# Mutations in a nanobody designed against a Pedobacter helix-turn-helix protein

The target was a helix-turn-helix type 11 domain-containing protein from Pedobacter, and the sequence used may represent one domain of it. The site comprised helical surface, strands and adjoining loops. The binder was a 118-residue nanobody (VHH) that met this site with all three CDRs and a framework residue.

Target sequence: MNAMKVDLNRVITIDALIRQKATGSPDCLAEHLNISRRALFDTLNFMRVQLDAPIVYSKIRRTYTYQEHGSFSFKYRKV

Starting nanobody sequence: EVQLVESGGGLVQAGGSLRLSCAASGSISSIASRRWYRQAPGKQRELVASITASGRIDYVDSVKGRFTISRDNAENTLYLQMNSLKPEDTAVYYCWDLTGGPYATAYWGQGTQVTVSS

Here is the predicted structure of the unmutated complex.
């Protein structure tokens, strides 16, 4: 990962759109989020590499999808 | 395009060990994540183990402490060391690579059979 910071709200929004199969193409998703293509690609890479999210682009569906269903947890948990 | 070839499967007694290999070839670009999946007869394919480009490793609970995923980036090879094998580990094991970038693509190997007899 390069030196850019990752916006947690952006990750949460992308996750929601992927689950709904509603991201569109890379350009559509970047436009929807009002961010640059580079910022989108950095965020997707963070999700894949640091969070192990299996984000695949489907040319047939014209959307990002998950290879299999899963979830993120961003809660502090009492142990 | 990336081609993945698994090897190292076979028939083994319960309690035994096997080491699976997955050799990657072709136009090898940035790889974000590499995984082992398995599919037993009549069941859905399930994730077994993963390793990301940053070195994050995860396992399904049923294999923790028995299986070890590793990689050799110089040889473009992914490994799965399987110890203390059980009959329920019997499956076809598949290698899976996910490329990075905006048009990330997943590539699958053809699979290698692992059979664990009781």

Residues are numbered sequentially along each chain, not by an antibody scheme. All structures and binding outcomes came from computation, and none was measured. Each trial mutated the working design, meaning the best nanobody up to that point, and was compared with it.

## Trial 1: A104N

In the nanobody's CDR3, A104 formed a backbone-to-backbone hydrogen bond with target Y57. Benchmarked against the starting design, the A104N variant ranked far lower for predicted binding. The variant could not be placed reliably on the target, leaving no contacts to explain the result, and alanine was retained.

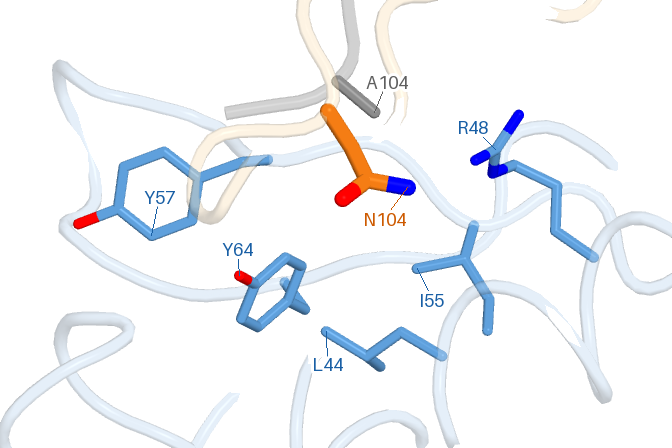
A104N near target R48, I55 and Y57, with the old side chain in gray, the new one in orange and target residues in blue. These views use one predicted model apiece and draw its polar contacts as dashes; the text counts only contacts that most of the models share.

## Trial 2: D58L

D58, in CDR2, lay close to the like-charged target D52. The D58L variant was predicted to be better able to bind the target. Leucine only grazed target D52, while nanobody R56 gained packing against target Q50. Relief of charge repulsion probably mattered more than any contact made by the leucine itself. D58L entered the working design.

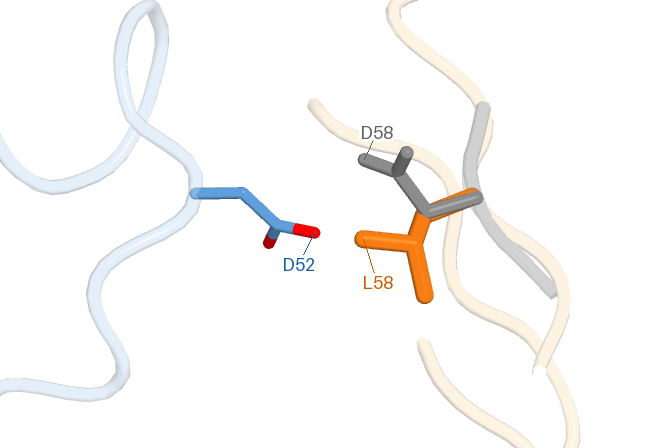
D58L shown with target D52.

## Trial 3: T52W

T52 of CDR2 hydrogen-bonded to the backbone of target V49 and packed against target V49 and D52. The computed effect of T52W was to weaken binding greatly, and the mutation was discarded. No dependable binding mode emerged. Tryptophan lacks threonine's hydroxyl and may have been too bulky for a position so close to the target backbone.

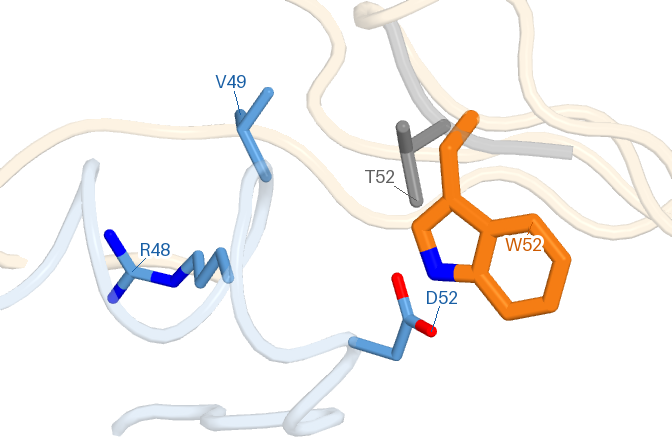
T52W with target R48, V49 and D52.

## Trial 4: P102S

P102 of CDR3 rested against target P26 and F41, and its backbone hydrogen-bonded to target Y64. By prediction, P102S left the nanobody binding less tightly, so proline stayed.

Serine kept the P26 and Y64 contacts but lost F41. The backbone of nanobody G101 gained a hydrogen bond to target N45. Elsewhere, nanobody R35 stopped packing on target P54, and nanobody S54 and W96 lost their hydrogen bonds to the target's V49 backbone and Q67, respectively. A small polar side chain probably covered this hydrophobic patch poorly.

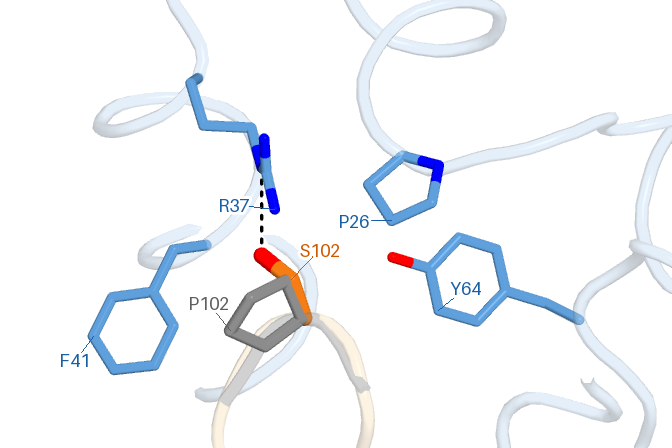
P102S with target P26, R37, F41 and Y64.

## Trial 5: S54D

S54 of CDR2 made a hydrogen bond to the backbone of target V49. Set against the working design, S54D ranked lower for predicted binding and was not kept. Aspartate packed on V49 and hydrogen-bonded to target Q50, but the backbone bond was gone. A serine hydroxyl can donate to a backbone carbonyl whereas a carboxylate cannot, which may have made the exchange unfavorable.

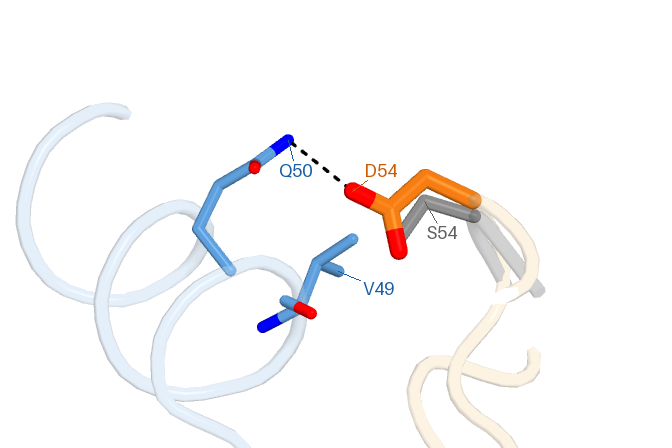
S54D beside target V49 and Q50.

## Trial 6: L98V

L98 of CDR3 packed against target R48, P54, I55 and V56. The L98V variant was expected to be much less able to bind, and leucine was retained. The complex could not be modelled with confidence. Valine is also hydrophobic, but its shorter side chain, branched next to the backbone, may have fitted this surface poorly.

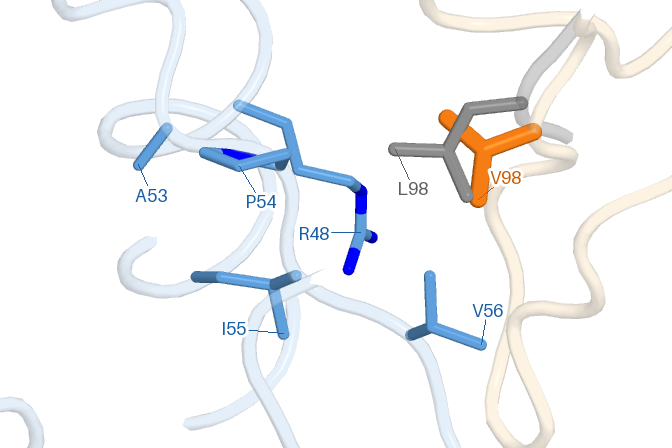
L98V with target R48, P54, I55 and V56.

## Trial 7: P102L

Nanobody P102 still contacted target P26 and F41, with a backbone hydrogen bond to target Y64. The modelled effect of P102L was to strengthen binding. Leucine preserved these contacts and also reached target R37 and L40. Together with the serine result, this suggested that the patch favored more nonpolar surface and did not require the proline ring. The working design became D58L/P102L.

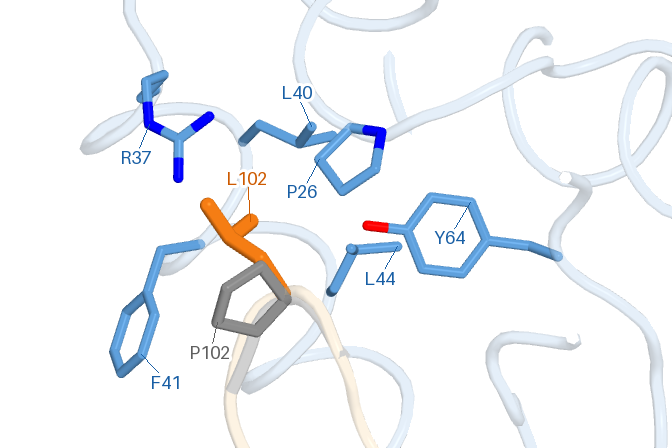
P102L among target P26, R37, L40, F41 and Y64.

## Trial 8: L98D

Nanobody L98 lay against the target's R48 and its nonpolar stretch from P54 to V56. According to the calculation, L98D left the nanobody binding far less tightly, and it was dropped. No credible arrangement of the complex was obtained. Despite the nearby arginine, a carboxylate was probably a poor replacement for leucine's close hydrophobic fit.

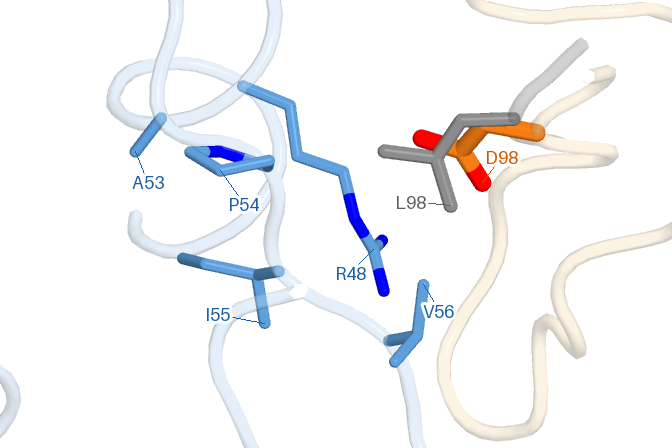
L98D with target R48, P54, I55 and V56.

## Trial 9: R35Q

R35, in CDR1, formed salt bridges with target D52 and E68, hydrogen-bonded to the D52 backbone and packed on target P54. Compared with the working design, R35Q ranked far lower for predicted binding and was not adopted. Its position on the target was uncertain. Glutamine can form hydrogen bonds, but it lacks the charge and reach that presumably let arginine bridge the acidic residues.

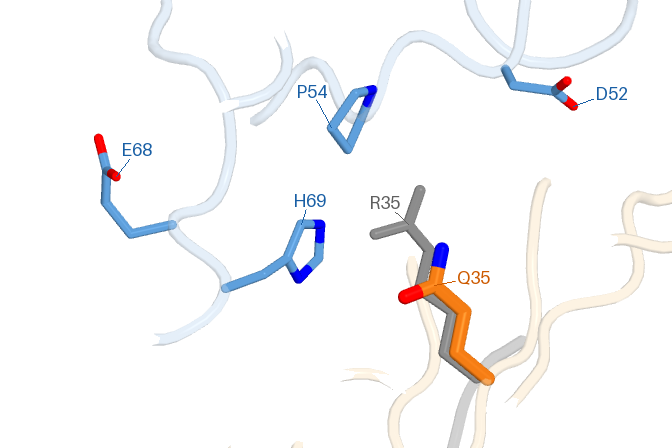
R35Q with target D52, P54 and E68.

## Trial 10: R35F

This mutation put an aromatic ring in place of the nanobody arginine that linked target D52 and E68 and lay against target P54. The R35F variant was predicted to be far less able to bind, so arginine remained. Again no trustworthy complex resulted. Phenylalanine could in principle pack on proline, but would leave the carboxylates without this positive partner.

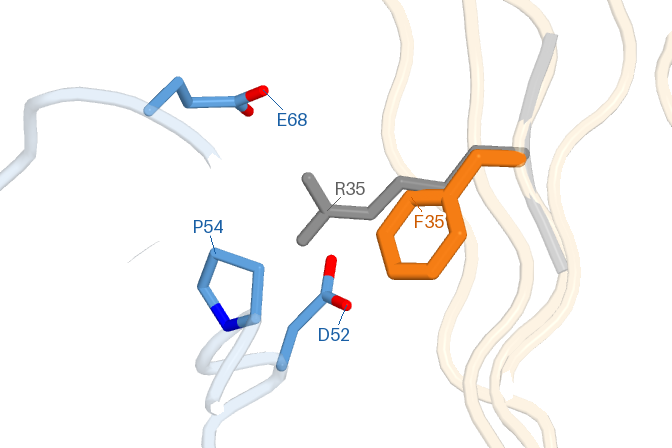
R35F laid onto the earlier design's pose, with target D52, P54 and E68.

## Trial 11: R35I

Isoleucine was next substituted for nanobody R35, which contacted target D52, P54 and E68. The expected effect of R35I was a large weakening of binding, and it was set aside. The variant had no well-defined placement. Polar, aromatic and aliphatic replacements had fared alike, pointing to a need for a long, positively charged side chain.

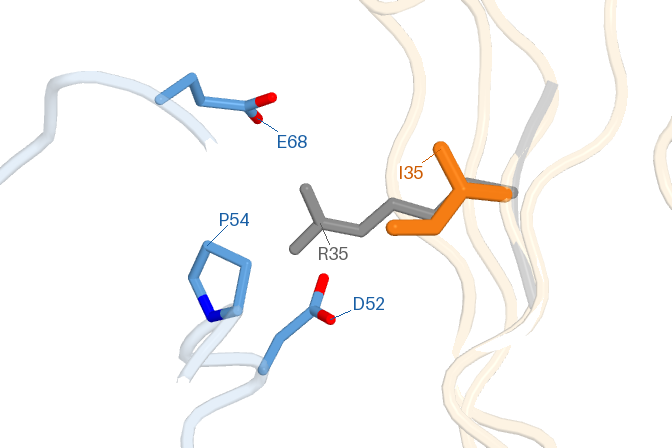
R35I laid onto the earlier design's pose, with target D52, P54 and E68.

## Trial 12: A104N

A104N was introduced into the D58L/P102L nanobody, where the alanine's backbone hydrogen-bonded to that of target Y57. In this background, the mutation was predicted to leave the nanobody binding more tightly. Asparagine hydrogen-bonded to and packed against target R48, and also hydrogen-bonded to the backbone of target I55 and Y57. Nanobody L98 lost its packing on I55.

An amide both donates and accepts hydrogen bonds, which probably suited this site. The contrast with trial 1 suggested a dependence on D58L, P102L or both, although the contacts did not show why. The working design became D58L/P102L/A104N.

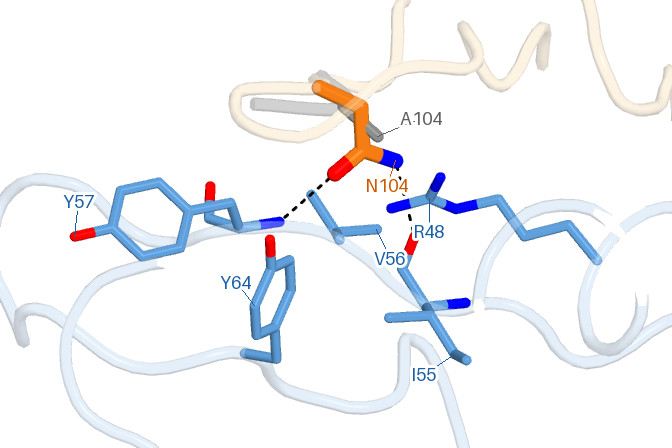
A104N with target R48, I55, V56 and Y57.

## Trial 13: L98I

Nanobody L98 now packed on target R48 and P54. Benchmarked against the working design, L98I ranked lower for computed binding and was not carried forward. Isoleucine kept the same partners, and nanobody W96 and N104 gained packing on target V56, so the contacts did not explain the decline. Like the valine result, it suggested that leucine's particular shape mattered.

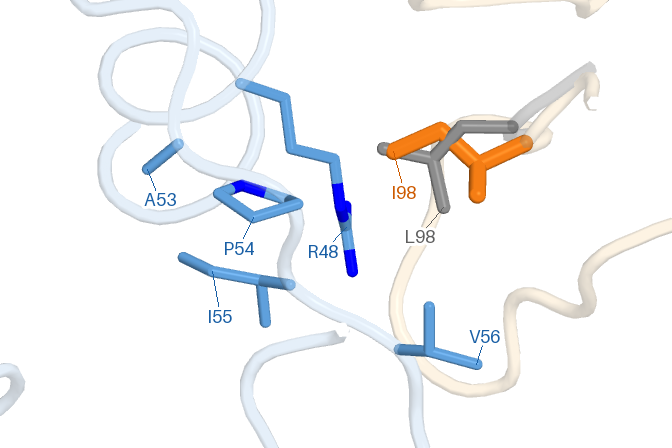
L98I with target R48, P54, I55 and V56.

## Trial 14: S50K

S50 of CDR2 hydrogen-bonded to target D52. The S50K variant was predicted to be much less able to bind, and serine was kept. Lysine merely packed against D52. Nanobody R56 gained a salt bridge to that aspartate, but nanobody R35 lost its own. Also lost were the bond from nanobody S54 to the target V49 backbone and the packing of R56 on target Q50. The long, charged side chain apparently disrupted an existing polar network.

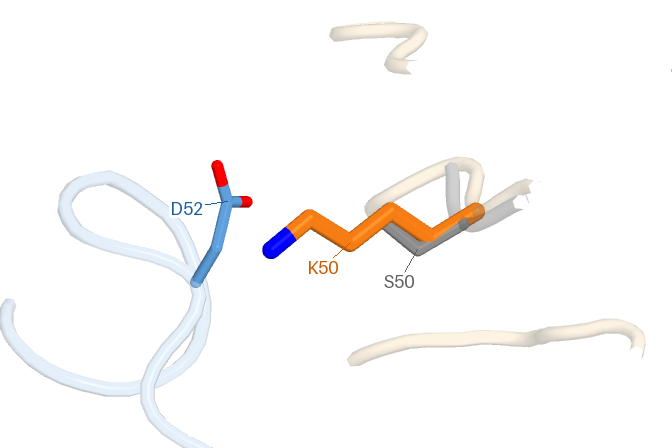
S50K beside target D52.

## Trial 15: N104I

Nanobody N104 packed on target R48 and hydrogen-bonded to it and to the backbone of target I55 and Y57. The predicted effect of N104I was to weaken binding sharply, and asparagine was retained. No reliable pose was found. Isoleucine is comparable in size, but its side chain cannot form hydrogen bonds, a likely handicap here.

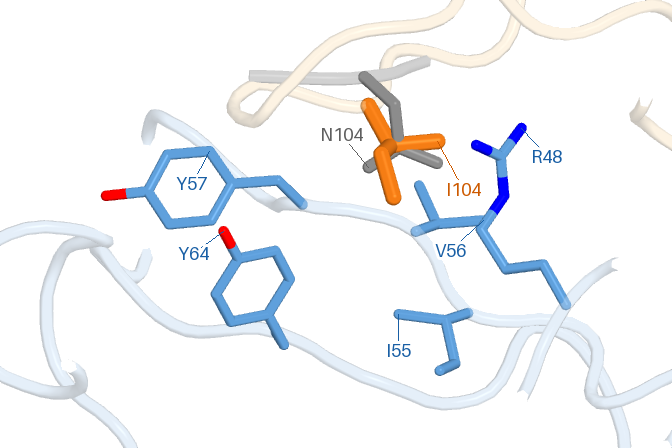
N104I with target R48, I55, V56 and Y57.

## Trial 16: N104D

This mutation replaced the amide of nanobody N104, which engaged target R48 and the I55 and Y57 backbone, with a carboxylate. As modelled, N104D left the nanobody binding far less tightly, and it was discarded. Aspartate made only marginal contact with R48 and Y57 and formed no salt bridge. Its shape is nearly that of asparagine, so the missing hydrogen-bond donor or the added charge was probably responsible.

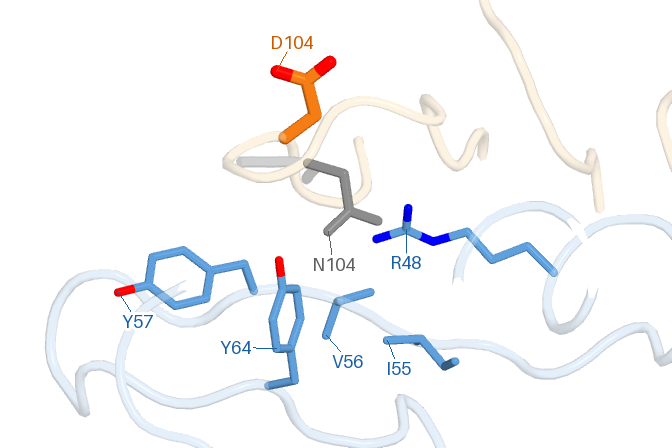
N104D with target R48, I55, V56 and Y57.

## Trial 17: A53Y

A53 of CDR2 packed against target V49. Relative to the working design, A53Y ranked about equally for predicted binding. Tyrosine also packed on V49, and nanobody N104 gained contact with target V56. The ring found no new partner, suggesting that extra bulk was tolerated but added little. The working design kept alanine.

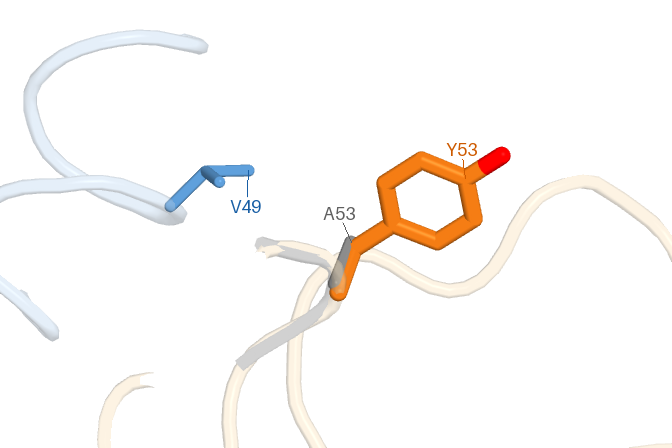
A53Y beside target V49.

## Trial 18: N104Y

Tyrosine was substituted for nanobody N104, whose partners were target R48 and the backbone of target I55 and Y57. The N104Y variant was expected to be far less able to bind and was not adopted. Its binding mode could not be established. The large ring probably could not reproduce the compact amide's hydrogen-bond geometry.

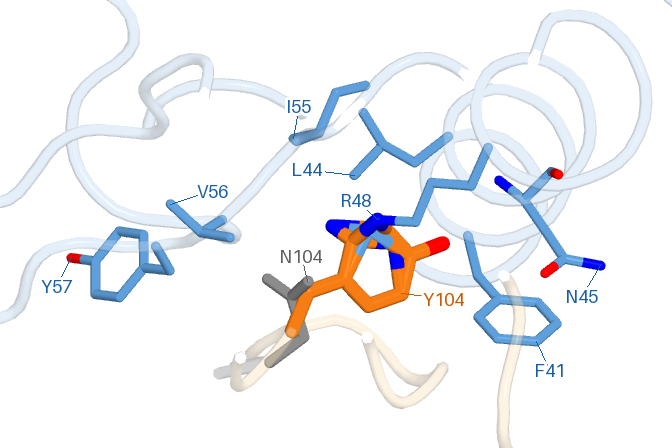
N104Y with target F41, L44, R48, I55 and Y57.

## Final design

The best design carried D58L/P102L/A104N and ranked far above the starting nanobody for predicted binding. Its modelled interface was of moderate confidence.

Final nanobody sequence: EVQLVESGGGLVQAGGSLRLSCAASGSISSIASRRWYRQAPGKQRELVASITASGRILYVDSVKGRFTISRDNAENTLYLQMNSLKPEDTAVYYCWDLTGGLYNTAYWGQGTQVTVSS

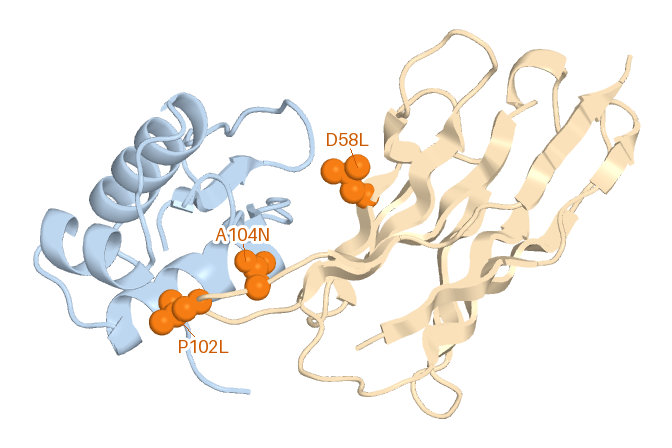
The whole final complex, with the target in pale blue, the nanobody in pale orange and side chains that differ from the start as orange spheres.

## What the predictions favor at this target

At the target's acidic D52 and E68, the predictions favored arginine at nanobody position 35, serine over lysine at 50, and neutral leucine over aspartate at 58. Near the target V49 backbone, they favored the small hydroxyl residues T52 and S54 of the nanobody, while position 53 tolerated alanine or tyrosine.

In CDR3, leucine was preferred at 98, against target R48 and P54, and at 102, against target P26, R37, L40 and F41. Position 104 favored asparagine for hydrogen bonding to target R48 and the neighboring strand, but only once D58L/P102L was present. Nanobody A32, Y37, R56, W96, G101 and Y103 also contacted the target but were not varied.

The predictions argued against removing the charge at nanobody position 35, adding great bulk at 52, placing aspartate at 54, 98 or 104, or using serine at 102. They also disfavored valine or isoleucine at 98 and isoleucine or tyrosine at 104.